Antibody Fv variants against a Pseudoalteromonas MliC family protein

This site on an MliC family protein from an unclassified Pseudoalteromonas poses a problem of mixed chemistry. Its strands expose tryptophan, isoleucine and methionine among polar and charged side chains, so a binder has to cover a nonpolar patch while leaving the groups around it paired or in water. Every structure and change in binding described here comes from computation, not experiment.

Target sequence: MTKGLFLAIPAALILSACNELPKTQEGNAAINYHCDSGAVFSVRIDAESATLTLGLATHTLIGERAASGAKYSNEELTFWGKGDNSILMLNDETWQCQRSD

Starting Fv: VH: QVQLVQSGAEVKKPGASVKVSCKGSGYTFNDVTIHWVRQAPGQRLEWIGEILPLSNAPRYNQKFKGRVTLTVDISASTAYMELSSLRSEDTAVYYCARGDPFDPYFDIWGQGTLVTVSS VL: DVVMTQSPLSLPVTPGEPASISCRSSQSLVLSDGKNKLNWYLQKPGQSPQLLIYGASNRASGVPDRFSGSGSGTDFTLKISRVEAEDVGVYYCMQGLGQPATFGQGTKVEIK

The two are predicted to dock like this:
């Protein structure tokens, strides 16, 4: 038995247990937001992913580690939410948004 | 260890500008908002503004109306505050602090940068 | 701007005794979800401010349990159950609800 006891630091994924996003009680129904830009969007959150609808476009987003709230992104945009508030980052714009429903 | 390290003290004449740097380490720079707060001698703390590094989106206290510019260099994990048209009442210690993007409570503060404005 | 008013402004204390600091805001700081955007900081002599309490009642990481915050809406209190010599300095409340964020005048705590 070779004691290949390497003190390998386990790749402990420090998953933020603080999920402060608003949730619907109806099987992950969409959450609606209105933004300081005047834009509106909706998001449907499913643990590790989110589906965001902005205008006619639908975006699939993947969860990311965040120090606060919950963050989902793809190559085009980032949704970052906590409580009734969210930040939507797209291209070179940043919108401060509030839950509208 | 999480820390914010600021540039050194500055002495300026009225009408000049000053640019203070704030380098973050020990955390993911894009995860937080950087705030700037000043404290004139014997006075209370005064919020200057904030910037979200991830999107380079500043917000300002209207009291500083067009005199303050907040920027970031993400690759250097550094935030900057530039204050122009300096007056003697701008003499203060200037702090950077990091905060939650949704709740401005400042959990880590820089060491402060004394800016003295005198003729 | 939201005006923050602290009382007292000077607080000489005897080590081991309790201390209490009041903070009042000119506007309600409670959100519809019941959360309060009120924070407490300590600035020890010659140092930067350090966070003690956020959200009116939550202790920041590393803050001893002798510190506690309470209150809601417009009236808030910071309590130190047993003051220690290292607790001297100026205590500030801050509101984070409105822009600009605003601070109280400070309460200077000294050992007498």
């Amino acid at each position: 038995m070779t004691k290949g006891l390497f003190l390998a630091i386990p790749a402990a994924l420090i998953l933020s247990a603080c999920n402060e996003l608003p949730k619907t009680q109806e099987g992950n129904a969409a959450i609606n937001y209105h933004c300081d830009s005047g834009a509106v969007f909706s998001v449907r959150i499913d643990a590790e992913s989110a589906t965001l609808t902005l205008g006619l476009a639908t975006h699939t987003l993947i969860g990311e580690r965040a120090a606060s709230g919950a963050k989902y992104s793809n190559e085009e945009l980032t949704f970052w939410g906590k409580g009734d508030n969210s930040i939507l980052m797209l291209n070179d714009e940043t919108w401060q948004c509030q839950r509208s429903d | 260890q999480v820390q914010l390290v600021q540039s050194g003290a500055e002495v300026k004449k009225p009408g000049a500008s000053v640019k203070v740097s704030c380098k973050g380490s020990g955390y993911t720079f894009n995860d937080v908002t950087i705030h700037w707060v000043r404290q004139a001698p014997g006075q209370r703390l005064e919020w200057i503004g904030e910037i979200l590094p991830l999107s380079n989106a500043p917000r300002y206290n209207q009291k500083f109306k067009g005199r303050v510019t907040l920027t970031v260099d993400i690759s250097a994990s550094t935030a900057y505050m530039e204050l122009s048209s300096l007056r003697s009442e701008d003499t203060a210690v200037y702090y950077c602090a990091r905060g939650d993007p949704f709740d401005p409570y400042f959990d880590i503060w820089g060491q402060g940068t004394l800016v003295t404005v005198s003729s | 701007d939201v005006v923050m008013t602290q009382s007292p402004l000077s607080l000489p204390v005897t080590p081991g005794e309790p201390a209490s600091i009041s903070c009042r805001s000119s506007q309600s700081l409670v959100l519809s979800d019941g959360k309060n955007k009120l924070n407490w900081y300590l600035q020890k002599p010659g140092q930067s401010p350090q966070l003690l309490i956020y959200g009116a009642s939550n202790r920041a990481s590393g803050v001893p349990d002798r510190f506690s915050g309470s209150g809601s809406g417009t009236d808030f209190t910071l309590k130190i159950s047993r003051v220690e010599a290292e607790d001297v300095g100026v205590y500030y409340c801050m509101q984070g609800l409105g822009q600009p964020a605003t601070f109280g005048q400070g309460t200077k705590v000294e050992i007498k």

Residues are numbered sequentially along each chain, not by an antibody scheme. Binder residues are labelled heavy or light.

In the starting model, heavy L54, S55 and A57 of CDR-H2 together cover target W80, M89 and T94. In CDR-H3, heavy P101 meets target W80, and heavy F102 lies across target W80, G81, K82, N85, S86 and I87. Heavy D31, R59 and D100 form salt bridges with target K71, D36 and K82, respectively. Each mutant is built on and compared with the current lead, initially the starting Fv.

(1) Heavy L54I is computed to be neutral. Leucine touches target W80 and M89, whereas isoleucine, which branches closer to the backbone, keeps only M89. Elsewhere, light S32 gains a hydrogen bond to target D84, which may offset the loss. The mutation is not kept.

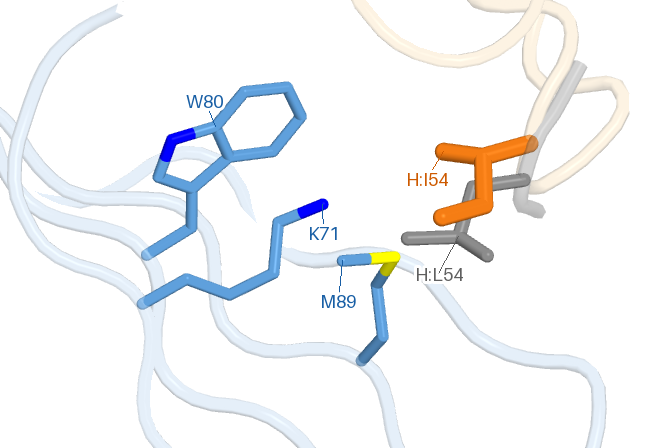
Heavy L54I beside target K71, W80 and M89, with the old side chain gray, the new one orange and target residues blue. Here and below, any dashes link polar atoms that lie close in one sampled model; some don't hold up in repeat predictions, and the text doesn't count them.

(2) Heavy A57L with heavy F102E is computed to be unfavorable. In the current lead, the alanine rests against target T94 and the phenylalanine spans the surface around target W80 and I87. The mutant cannot be placed reliably, so its contacts are unknown. Putting a carboxylate where an aromatic ring covers nonpolar groups is plausibly costly, although the larger leucine may also contribute. Both mutations are dropped.

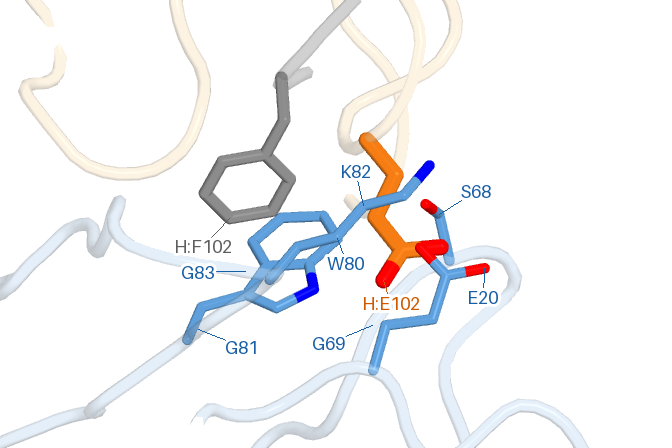
Heavy F102E, overlaid on the earlier design's pose, near target W80, G81 and K82.

(3) Together, heavy P58T and light L31S are computed to be favorable. Neither position, in CDR-H2 and CDR-L1 respectively, holds a persistent contact with the target before or after, so contacts do not explain the gain. An effect on loop shape is possible, but neither mutation can be credited alone. Both enter the current lead.

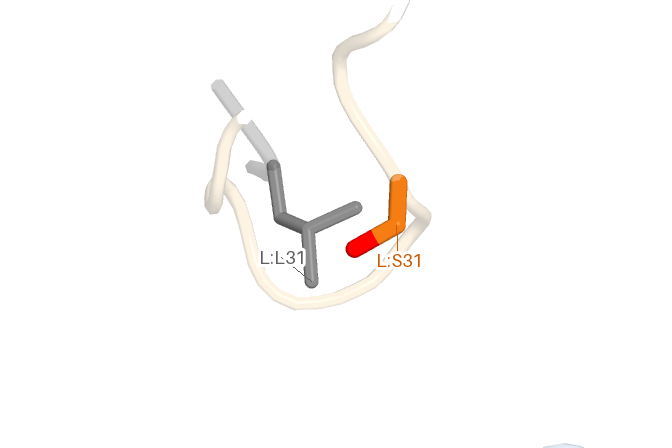
Light L31S, with no target residue close enough to be drawn.

(4) The pair heavy L52S and light L29F is computed to be strongly unfavorable and is discarded. Heavy L52 lies against target I87 in the current lead, while light L29 has no lasting target contact. No dependable binding geometry emerges for the mutant. A small polar serine would probably leave target I87 uncovered, though phenylalanine could also disturb CDR-L1 from within.

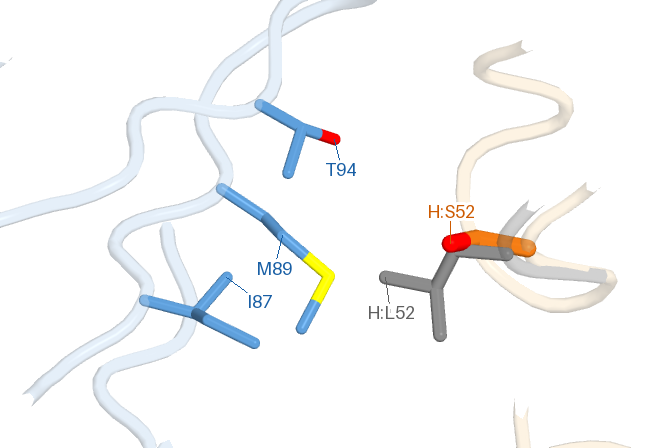
Heavy L52S with target I87, M89 and T94.

(5) For heavy D31L with heavy L52V, the computed effect is highly unfavorable. The original residues touch target A67 and I87, respectively, and the placement of their replacements is uncertain. Valine is nonpolar but may be too short to reach I87, while leucine removes a CDR-H1 charge that pairs with target K71 in the starting model. Either could matter, and the current lead stands.

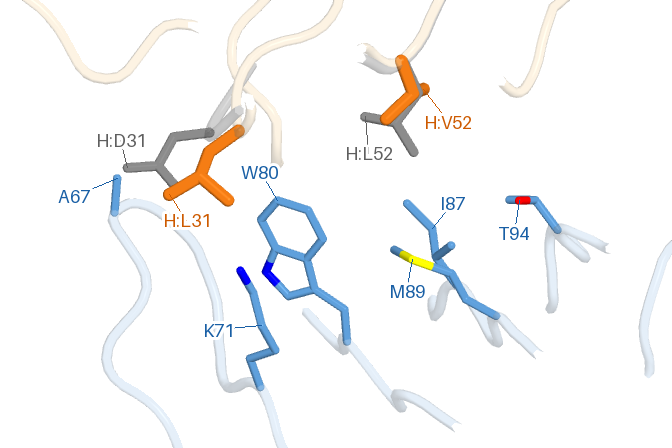
Heavy D31L and L52V, overlaid on the earlier design's pose, near target A67, K71 and I87.

(6) Combining heavy L52F with heavy D100P is computed to be strongly unfavorable. Before mutation, heavy L52 meets target I87, and heavy D100 makes a hydrogen bond to target S68 and a salt bridge with target K82. The mutant's interface is unresolved. Proline cannot reproduce those side-chain interactions and restricts the backbone, and phenylalanine may fit poorly in the leucine's space. Neither is retained.

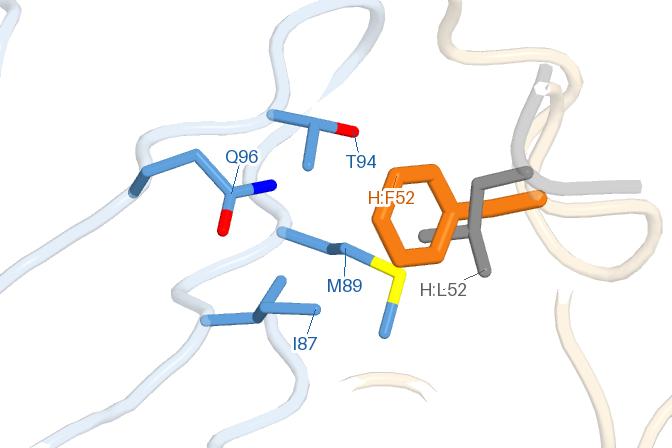
Heavy L52F with target I87, M89, T94 and Q96.

(7) Heavy R59S plus light S32G is computed to be unfavorable. In the current lead, the arginine lies along target Q96 and the light-chain serine only grazes target D84 and Q98. The new contacts cannot be assigned with confidence. A short side chain may fail to reach Q96, or glycine may loosen CDR-L1. The current lead is unchanged.

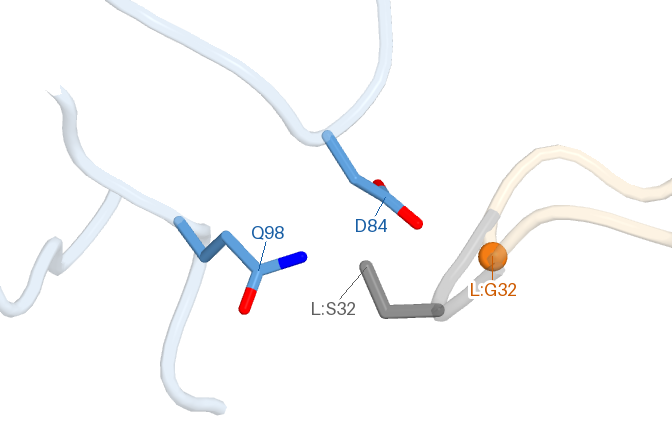
Light S32G with target D84 and Q98.

(8) On its own, heavy S55W is computed to be strongly unfavorable and is not kept. The serine sits against target M89 and hydrogen-bonds to target T94, whereas the tryptophan mutant yields no trustworthy arrangement. Here the loss belongs to a single mutation. The likely reason is that the indole both removes the hydroxyl and overfills a close-fitting spot, despite the nonpolar surface nearby.

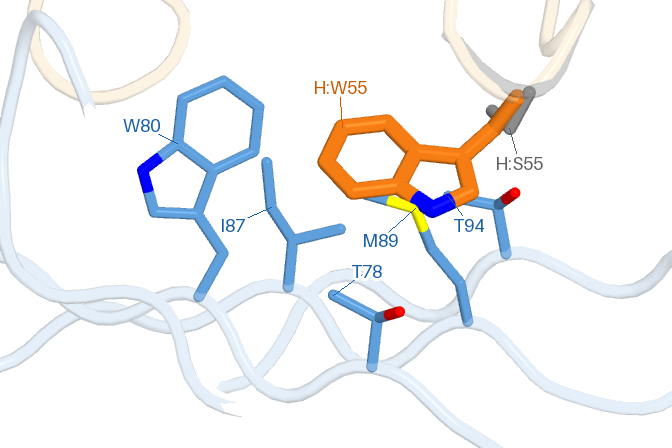
Heavy S55W, overlaid on the earlier design's pose, near target W80, M89 and T94.

(9) A mutant carrying heavy R59S and heavy D100P is computed to be highly unfavorable and is set aside. It replaces the side chains that engage target Q96, S68 and K82, and its own contacts remain undetermined. Both mutants containing heavy D100P suffer large losses, which suggests that the aspartate or its backbone geometry matters, although neither isolates that mutation.

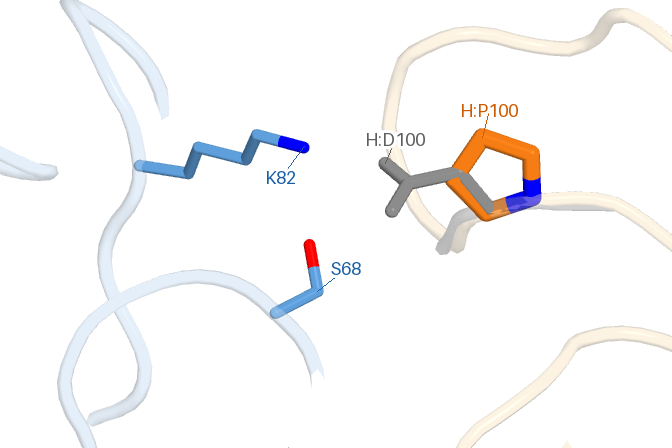
Heavy D100P, overlaid on the earlier design's pose, with target S68 and K82.

(10) With heavy D31S and light S32I, the computed change is strongly unfavorable. The aspartate contacts target A67 in the current lead, and light S32 brushes target D84 and Q98; the mutant has no reliably modelled complex. As in mutant 5, loss of the CDR-H1 charge may contribute, but a bulky nonpolar isoleucine could equally be ill suited to these polar neighbors. Neither mutation is carried forward.

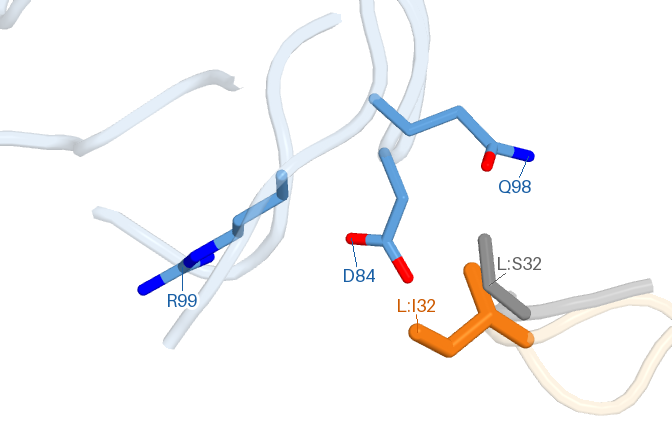
Light S32I, overlaid on the earlier design's pose, with target D84, Q98 and R99.

(11) Light D33E is computed to be strongly favorable. The aspartate touches target D84 and shares a hydrogen bond with it that involves backbone. Glutamate contacts both target G83 and D84 and hydrogen-bonds to the D84 backbone. Its extra methylene appears to give a better reach onto this loop, enough to outweigh having its negative charge close to that of D84. The mutation joins the current lead.

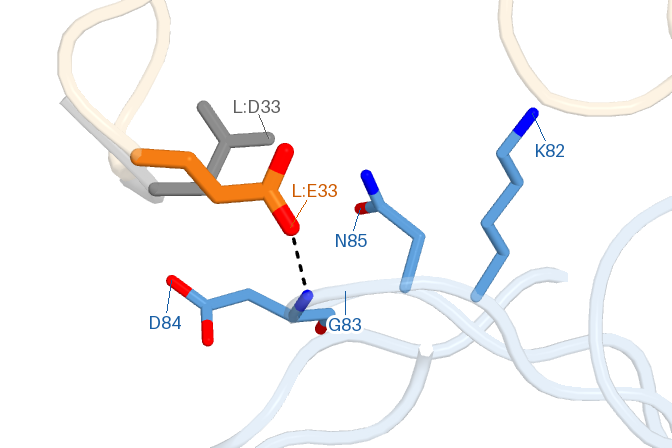
Light D33E with target K82, G83, D84 and N85.

(12) Introducing heavy P101L and light E33Q is computed to be highly unfavorable. The proline rests on target W80 and the glutamate on target G83 and D84, but where their replacements sit is unclear. Glutamine would remove the like-charge pairing with D84, yet any such relief does not rescue this mutant. The proline may be needed to shape CDR-H3, or the carboxylate may itself be useful. The current lead keeps both residues.

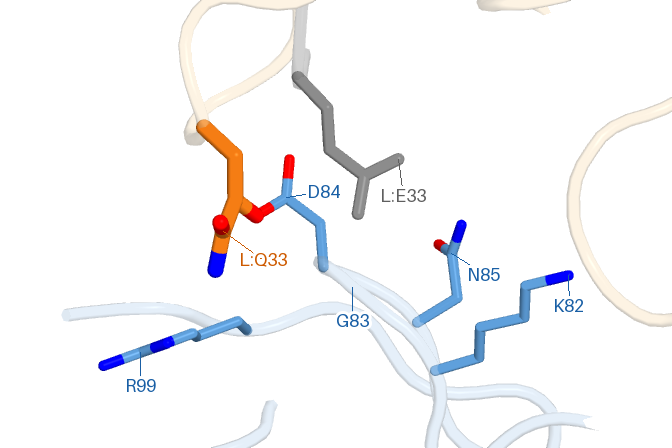
Light E33Q near target K82, G83, D84 and R99.

(13) Heavy R59K together with heavy G99A is computed to be favorable, and both pass into the current lead. Arginine at this stage touches and hydrogen-bonds to target Q96; lysine keeps the contact without the bond. Heavy position 99 has no sustained target contact as either residue, so the contacts leave the gain unexplained. Alanine might steady CDR-H3 by limiting backbone freedom.

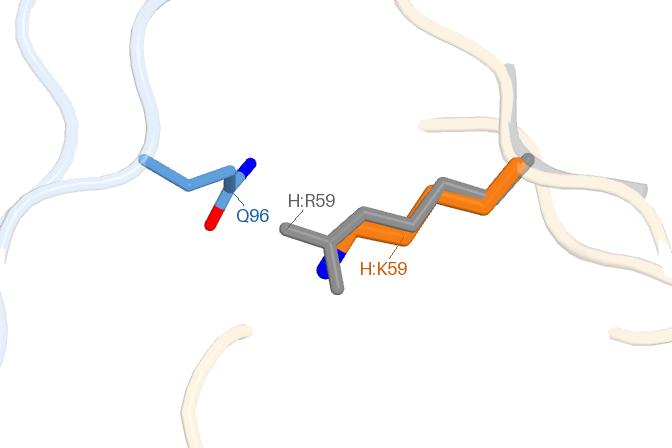
Heavy R59K with target Q96.

(14) Light G96S is computed to make little difference. Neither glycine nor serine at this CDR-L3 position engages the target consistently, which fits a position that tolerates a small side chain without profiting from it. The current lead retains glycine.

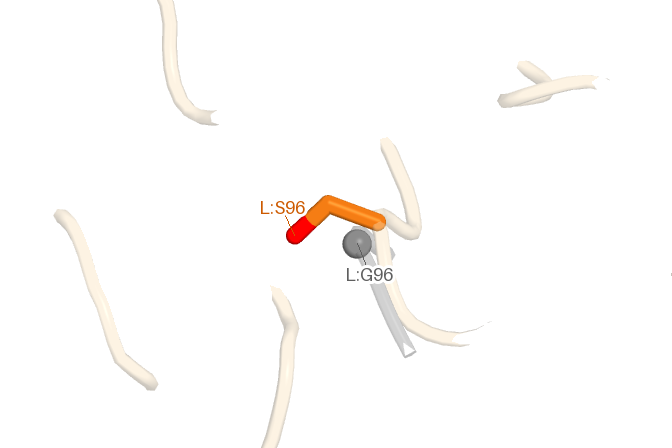
Light G96S, with no target residue near enough to be shown.

(15) Heavy K59R with light G96S is computed to be essentially neutral and is not adopted. Lysine and arginine both lie against target Q96, and light position 96 still lacks a stable contact. Read alongside mutant 14, this suggests that the two basic residues are roughly interchangeable. It also points indirectly to heavy G99A as the source of the gain in mutant 13, although that mutation is never tested alone.

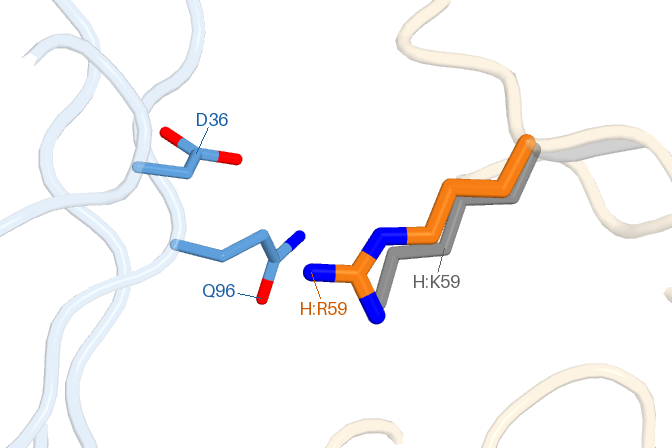
Heavy K59R with target D36 and Q96.

The best design overall is mutant 13, which carries heavy P58T, R59K and G99A and light L31S and D33E. Its predicted binding is far more favorable than that of the starting Fv, and its interface is modelled with confidence.

Final Fv: VH: QVQLVQSGAEVKKPGASVKVSCKGSGYTFNDVTIHWVRQAPGQRLEWIGEILPLSNATKYNQKFKGRVTLTVDISASTAYMELSSLRSEDTAVYYCARADPFDPYFDIWGQGTLVTVSS VL: DVVMTQSPLSLPVTPGEPASISCRSSQSLVSSEGKNKLNWYLQKPGQSPQLLIYGASNRASGVPDRFSGSGSGTDFTLKISRVEAEDVGVYYCMQGLGQPATFGQGTKVEIK

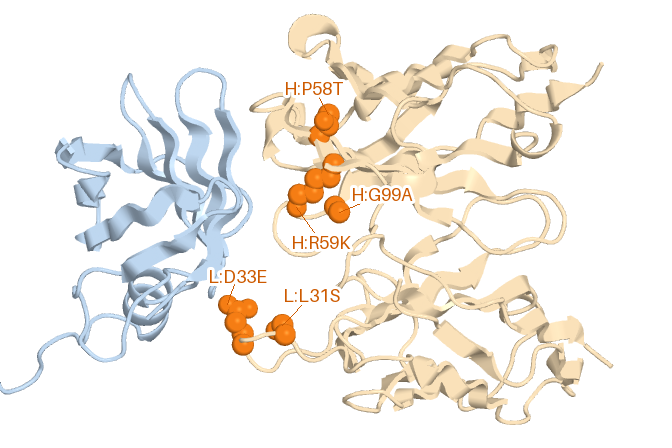
The whole final complex, with the target pale blue, the binder pale orange and side chains that differ from the start as orange spheres.

Against this target, the predictions favor fitted nonpolar cover over the strands: an aromatic ring at heavy 102, proline at heavy 101 against target W80, and leucine at heavy 52 against target I87. Heavy 54 accepts leucine or isoleucine beside target M89. Heavy 55 appears to need a small side chain that can hydrogen-bond to target T94.

Around that patch, the favored residues are polar. Glutamate at light 33, reaching target G83 and D84, is the clearest single gain. In the final model, heavy D100 engages target S68 and K82, heavy D31 pairs with target R65, and light S32 hydrogen-bonds to target D84. Either lysine or arginine suits heavy 59 against target Q96. Positions without steady contacts also deserve attention, since heavy T58 and light S31 help as a pair.

The predictions argue most directly against tryptophan at heavy 55. They also disfavor mutants that resize heavy L52, put a negative charge at heavy 102, shorten heavy 59 to serine, or replace heavy D31, D100, P101 or light S32, though these cautions rest on paired mutations and are less certain for any one position.